Our target is a transcriptional regulator from Comamonadaceae.

Target sequence: MEQALNPGLERAIGVAGGITAFARALKLSSHSVVQQWRINRVPAEHCPSIEGMTGVRCEELRPDVNWAVLRGAPVQEGGVAPGCGTSKEVTHG

Starting minibinder: MPSRAELVAEVVRLVGRALRRGGRYSYRNLRREVVEDARRRGPGLLEIAEVFFAILADSGRESFKSEEAVRRVIRAIEALARRQ

Both the structures and the outcomes that follow are computed predictions, not measurements.

## Trial 1: Positions 76 and 81

We begin in the binder's fourth helix with Ala76→Pro and Ala81→Glu. Ala76 rests on target Pro48, while Ala81 grazes target Leu70 and Gly72. The pair weakens predicted binding. Pro76 adds target Ser49, but the salt bridge to target Glu45 passes from binder Arg72 to Arg61. Proline may distort this helix, though we cannot separate its effect from that of Glu81.

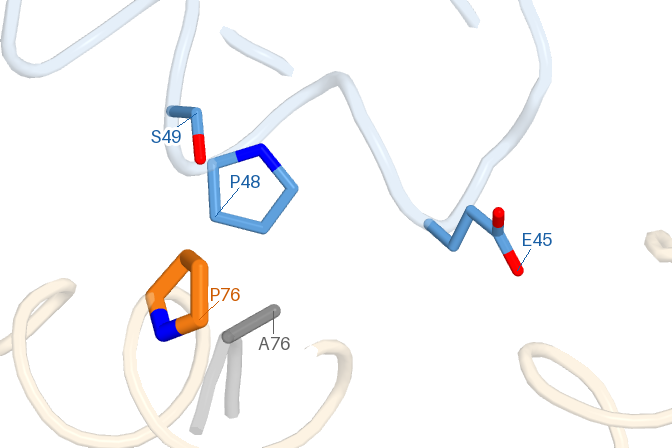
Ala76→Pro near target Glu45, Pro48 and Ser49, with the old side chain gray, the new one orange and target residues blue. Here and below, any dashes link polar atoms that lie close in one sampled model; the text goes by what most predictions agree on, which may be fewer bonds.

## Trial 2: Positions 55, 59 and 80

Next come Ile55→Val, Ser59→Thr and Leu80→Met. In helix 3, Ile55 covers target Ala44, Glu45, Val65 and Trp67, and Ser59 brushes Glu45. Leu80, in helix 4, nestles among target Pro48, Cys58, Trp67, Leu70 and Arg71. With these substitutions, modelled affinity is compromised. Val55 loses target Val65, and Met80 loses Cys58 and Trp67, suggesting that shape matters as well as hydrophobicity.

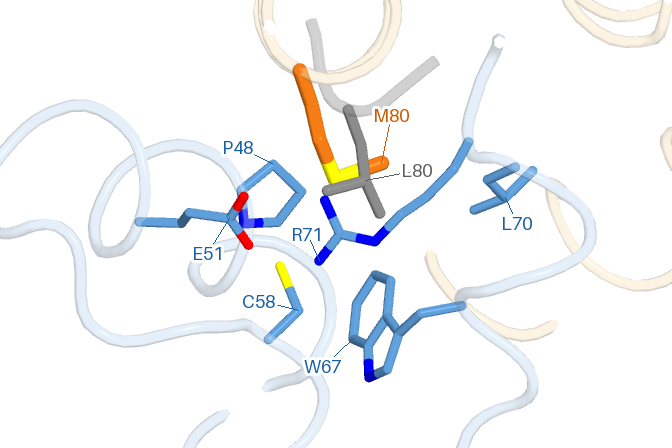
Leu80→Met among target Pro48, Cys58, Trp67 and Leu70.

## Trial 3: Positions 80, 83 and 84

Now take Leu80→Lys, Arg83→Ser and Gln84→Lys. Leu80 fills that largely nonpolar patch, Arg83 meets target Gly52, and Gln84 skims target Arg57 and Arg71. This variant is predicted to bind far worse. No reliable bound arrangement emerges, plausibly because burying lysine's charge is costly.

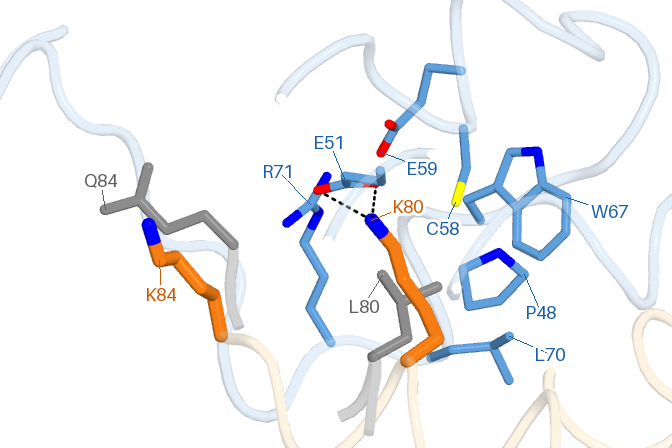
Leu80→Lys and Gln84→Lys near target Pro48, Trp67 and Arg71.

## Trial 4: Positions 3 and 72

Ser3→Tyr changes a loop residue with no stable contact, and Arg72→Ile changes the helix 4 partner of target Glu45. Together they are a large loss for predicted binding. Tyr3 reaches target Leu70 and Arg71, the binder shifts, and the salt bridge disappears. Either the shift or the missing charge pair could be responsible.

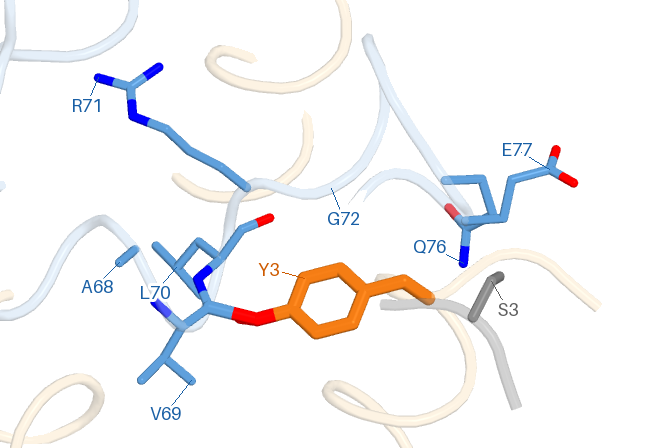
Ser3→Tyr beside target Leu70 and Arg71.

## Trial 5: Positions 72 and 81

What about Arg72→Lys, keeping a positive charge opposite target Glu45, with Ala81→Tyr at the edge of target Leu70? The pair probably impairs binding, according to the prediction. Lys72 and Tyr81 only graze those residues, and binder Val8 leaves Leu70. Charge alone seems insufficient, and the bridge may need arginine's reach.

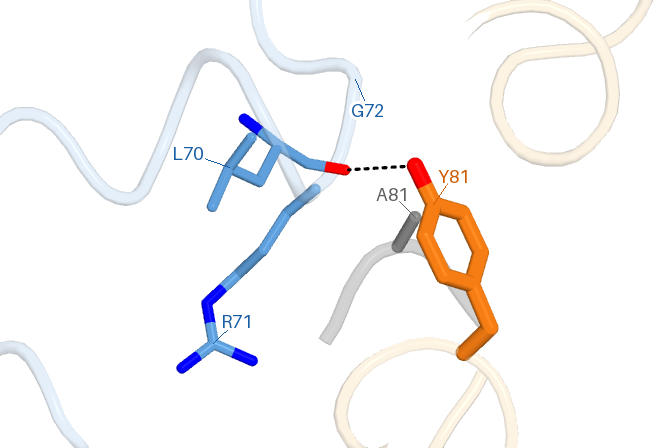
Ala81→Tyr near target Leu70, Arg71 and Gly72.

## Trial 6: Positions 77 and 81

Ile77→Leu and Ala81→His alter helix 4 where it faces target Leu70, which Ile77 leans on and Ala81 brushes. They weaken computed binding. His81 hydrogen-bonds to the Leu70 backbone, but Leu77 moves to target Pro48, and binder Leu80 loses target Trp67. The new bond apparently cannot repay the disturbed packing.

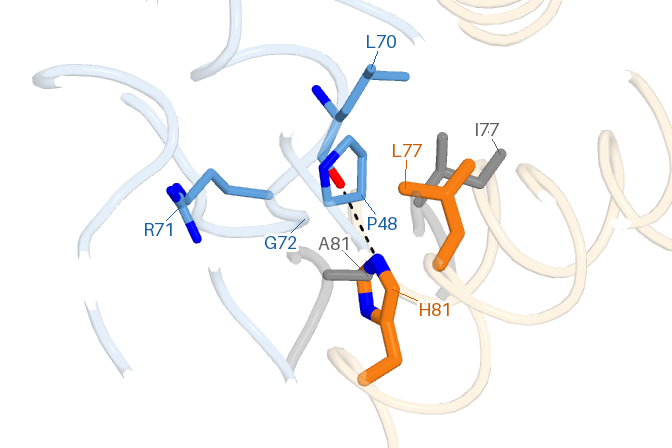
Ile77→Leu and Ala81→His near target Pro48 and Leu70, with the old binder overlaid on the new pose.

## Trial 7: Positions 47, 51 and 80

Here we have Glu47→Ile, Val51→Met and Leu80→Glu. In helix 3, Glu47 and Val51 lie against target Val69, while Val51 and Leu80 share target Leu70. Expected affinity is severely compromised. The binder cannot be placed with confidence. A charge in Leu80's nonpolar site is again a suspect, although the other substitutions may contribute.

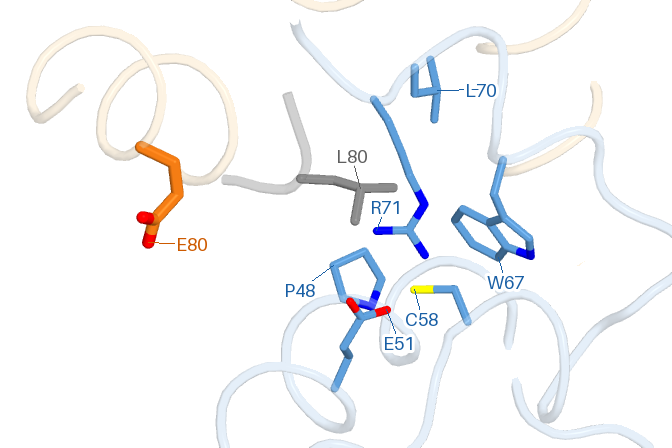
Leu80→Glu, overlaid on the earlier pose, among target Pro48, Cys58, Trp67 and Leu70.

## Trial 8: Positions 55 and 58

Consider Ile55→Asn with Asp58→Trp. Ile55 sits against target Ala44 and Trp67. One turn along, Asp58 forms salt bridges with target Arg41 and Arg62 and hydrogen-bonds to the Ala44 backbone. The modelled variant binds far worse. There is no dependable structure to inspect, but removing both nonpolar packing and charge pairing is a likely cause.

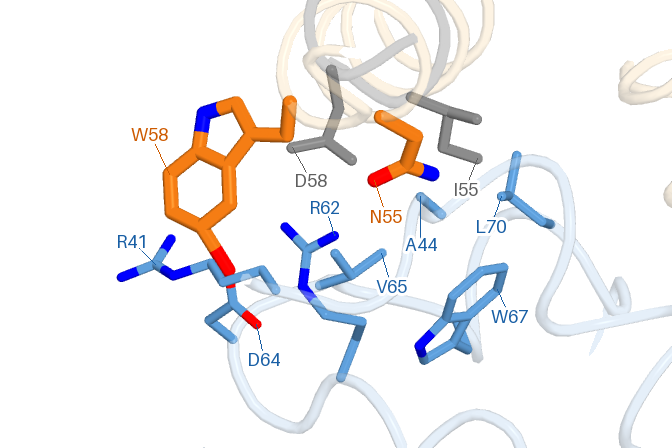
Ile55→Asn and Asp58→Trp near target Arg41, Ala44, Arg62 and Trp67.

## Trial 9: Positions 47, 51 and 58

Glu47→Leu and Val51→Met replace neighbours of target Val69, while Asp58→Trp replaces the acid facing the target's arginines. The combination is a heavy loss for predicted binding. Its placement is uncertain even with binder Ile55 intact, perhaps because tryptophan cannot supply aspartate's charge.

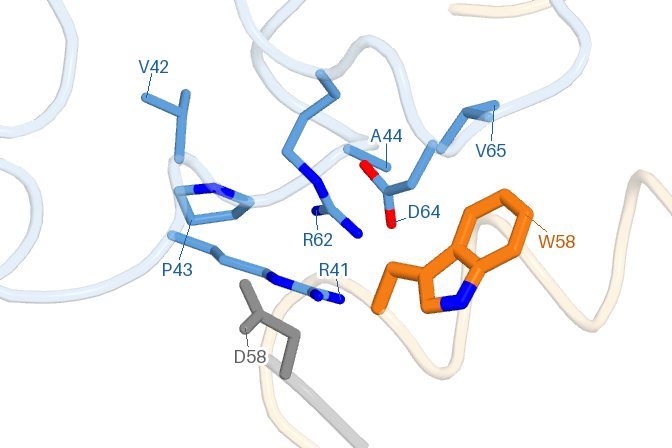
Asp58→Trp beside target Arg41, Ala44 and Arg62.

## Trial 10: Positions 4, 47 and 48

We turn to Arg4→Lys, Glu47→Asn and Ile48→Leu. Each original residue touches target Val69, and Arg4, in helix 1, also meets target Arg71 and Gly72. These substitutions are expected to impair binding greatly. No convincing complex results, so contacts cannot explain why such modest changes cost so much.

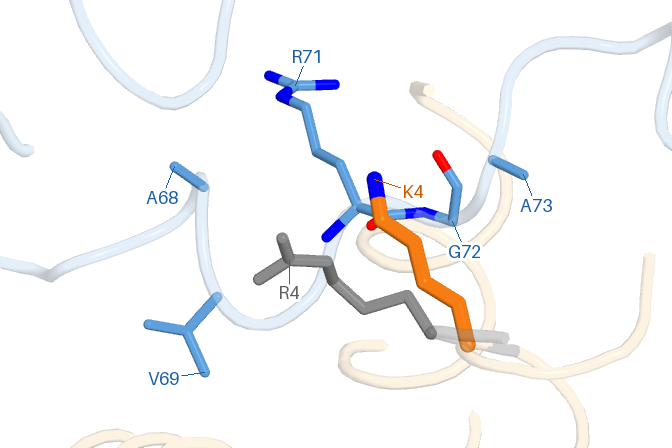
Arg4→Lys, overlaid on the earlier pose, near target Val69, Arg71 and Gly72.

## Trial 11: Positions 4, 51 and 58

Arg4→Leu, Val51→Asp and Asp58→Tyr span the interface, from contacts around target Val69 to the bridges with target Arg41 and Arg62. They sharply weaken predicted binding. The binder finds no clear position. Plausibly, it now has an acid against nonpolar surface and lacks one beside the arginines.

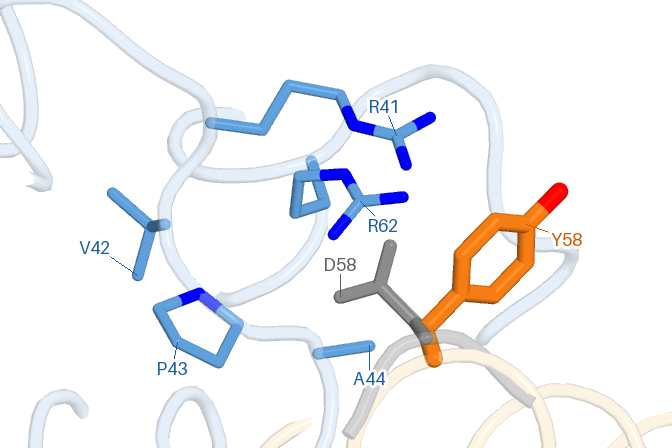
Asp58→Tyr, overlaid on the earlier pose, near target Arg41 and Arg62.

## Trial 12: Positions 4 and 79

Now come Arg4→Pro and Ala79→Glu. Arg4 lies along target Val69, Arg71 and Gly72, while Ala79, in helix 4, has no lasting contact. Computed affinity is greatly improved, and both substitutions carry forward. Pro4 settles against target Leu70, Arg71 and Gly72. Glu79 hydrogen-bonds to target Ser49, and binder Arg83 to the backbone of target Pro48. Proline is often comfortable at the start of a helix and may fit snugly here, but neither substitution can take sole credit.

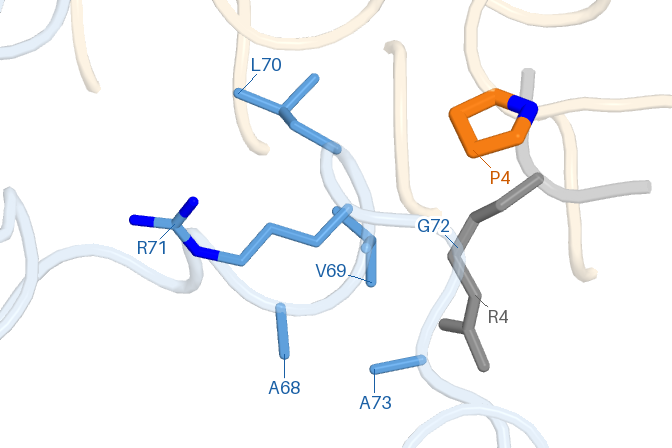
Arg4→Pro beside target Val69, Leu70, Arg71 and Gly72.

## Trial 13: Positions 48, 63 and 79

The new best design so far receives Ile48→Val, Ser63→Asp and Glu79→Ala. Ile48 now touches target Val69 and Leu70, loop residue Ser63 has no steady partner, and Glu79 bonds to target Ser49. This variant is predicted to bind worse. Val48 loses Leu70, the Ser49 bond goes, and binder Arg83 trades its backbone bond for a salt bridge with target Glu51. Any of these could contribute.

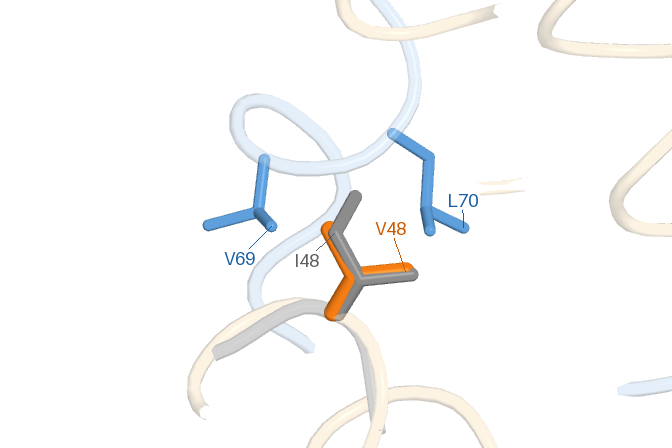
Ile48→Val near target Val69 and Leu70, with the old binder overlaid on the new pose.

## Trial 14: Positions 72, 83 and 84

Next are Arg72→Trp, Arg83→Tyr and Gln84→Lys. The old residues engage the target's Glu45, Pro48 backbone and Arg71, respectively. The set is a large loss for modelled binding. Trp72 meets target His46 and Tyr83 meets Gly52, while Lys84 hardly reaches Arg71. This packing seems a poor replacement for the lost polar contacts, particularly the Glu45 bridge.

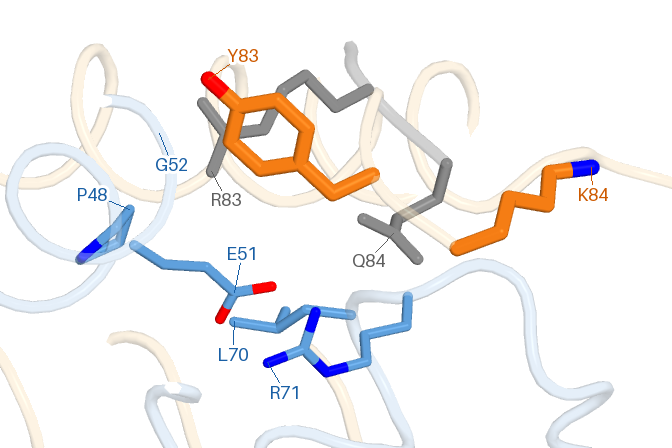
Arg83→Tyr and Gln84→Lys near target Pro48, Gly52 and Arg71.

## Trial 15: Positions 12, 77 and 83

Take Val12→Ala, Ile77→Met and Arg83→Ala. Val12, in helix 1, has no regular target contact, Ile77 touches target Leu70, and Arg83 bonds to target Pro48. The prediction is that they improve binding, so all three carry forward. Met77 keeps Leu70, binder Val51 loses it, and neither alanine engages the target. The contacts do not explain the gain, though Arg83's bond appears dispensable.

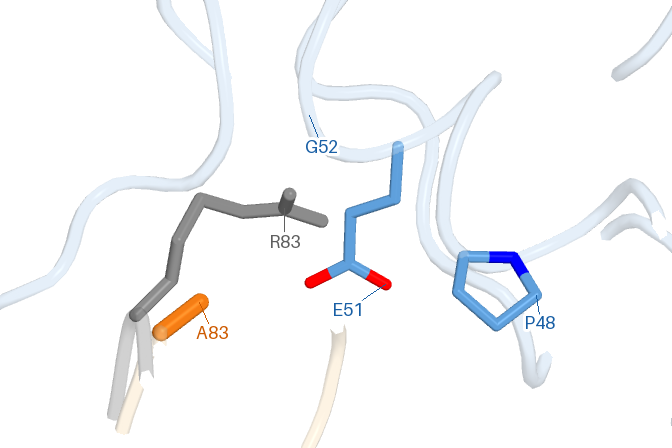
Arg83→Ala near target Pro48, Glu51 and Gly52.

## Trial 16: Positions 51 and 76

Val51→His and Ala76→Val enlarge residues in the best design so far, where Val51 meets target Asn66 and Val69, and Ala76 meets target Glu45 and Pro48. They greatly weaken predicted binding. His51 bonds to the Asn66 backbone and touches target Trp67, Val69 and Leu70, and Val76 keeps the same partners. However, binder Glu79 loses target Pro48 and Ser49, so extra bulk may disturb the fit.

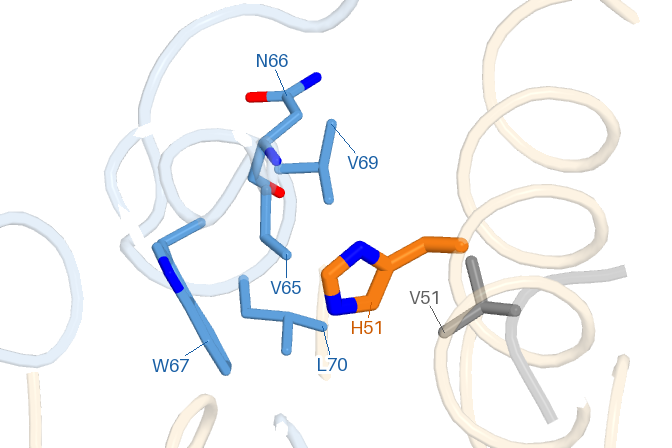
Val51→His among target Asn66, Trp67, Val69 and Leu70.

## Trial 17: Positions 79 and 83

Here the substitutions are Glu79→Leu and Ala83→Ser. Glu79 lies against target Pro48 and Ser49, hydrogen-bonding to the latter, while Ala83 has no stable partner. Predicted affinity is roughly conserved, and neither is kept. Leu79 retains the packing without the bond, and binder Ser59 gains a hydrogen bond to target Glu45. Packing may suffice at position 79, or the new bond may compensate.

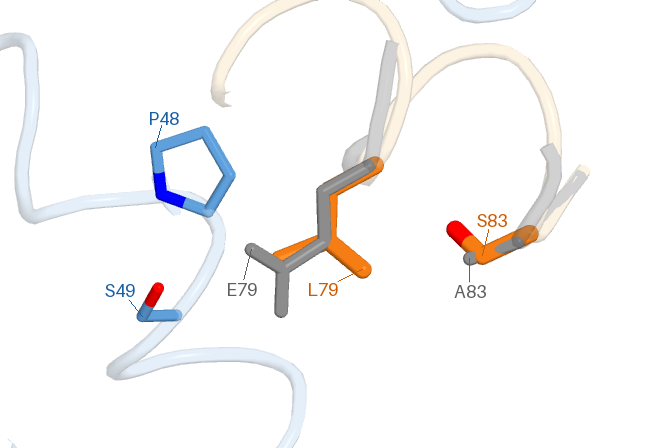
Glu79→Leu and Ala83→Ser near target Pro48 and Ser49.

## What this target wants

The best design overall comes from trial 15: MPSPAELVAEVARLVGRALRRGGRYSYRNLRREVVEDARRRGPGLLEIAEVFFAILADSGRESFKSEEAVRRVIRAMEELARAQ

It carries Arg4→Pro, Val12→Ala, Ile77→Met, Ala79→Glu and Arg83→Ala, and is predicted to bind far better than the start, with a confidently modelled interface.

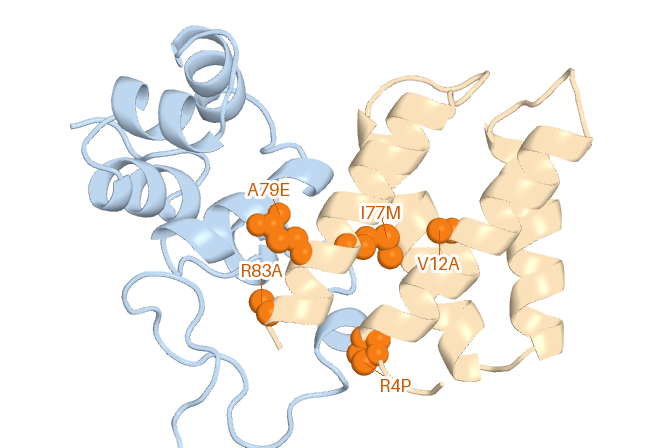
The final complex, with the target pale blue, the binder pale orange and side chains that differ from the start as orange spheres.

The predictions favor a closely fitted nonpolar centre. Binder Ile48 and Val51 cover target Val69, Ile55 and Leu80 meet target Trp67, and Pro4 and Met77 rest on target Leu70. Around this centre they favor complementary charges, with binder Asp58 facing target Arg41 and Arg62, and binder Arg72 facing target Glu45. Beside target Pro48, a small alanine suits position 76, while position 79 accepts glutamate or leucine.

They disfavor charge at position 80, aromatic replacements for Asp58, losing Arg72, shrinking Ile55, and extra bulk at 51 or 76. Because every trial combines substitutions, each of these preferences remains an inference.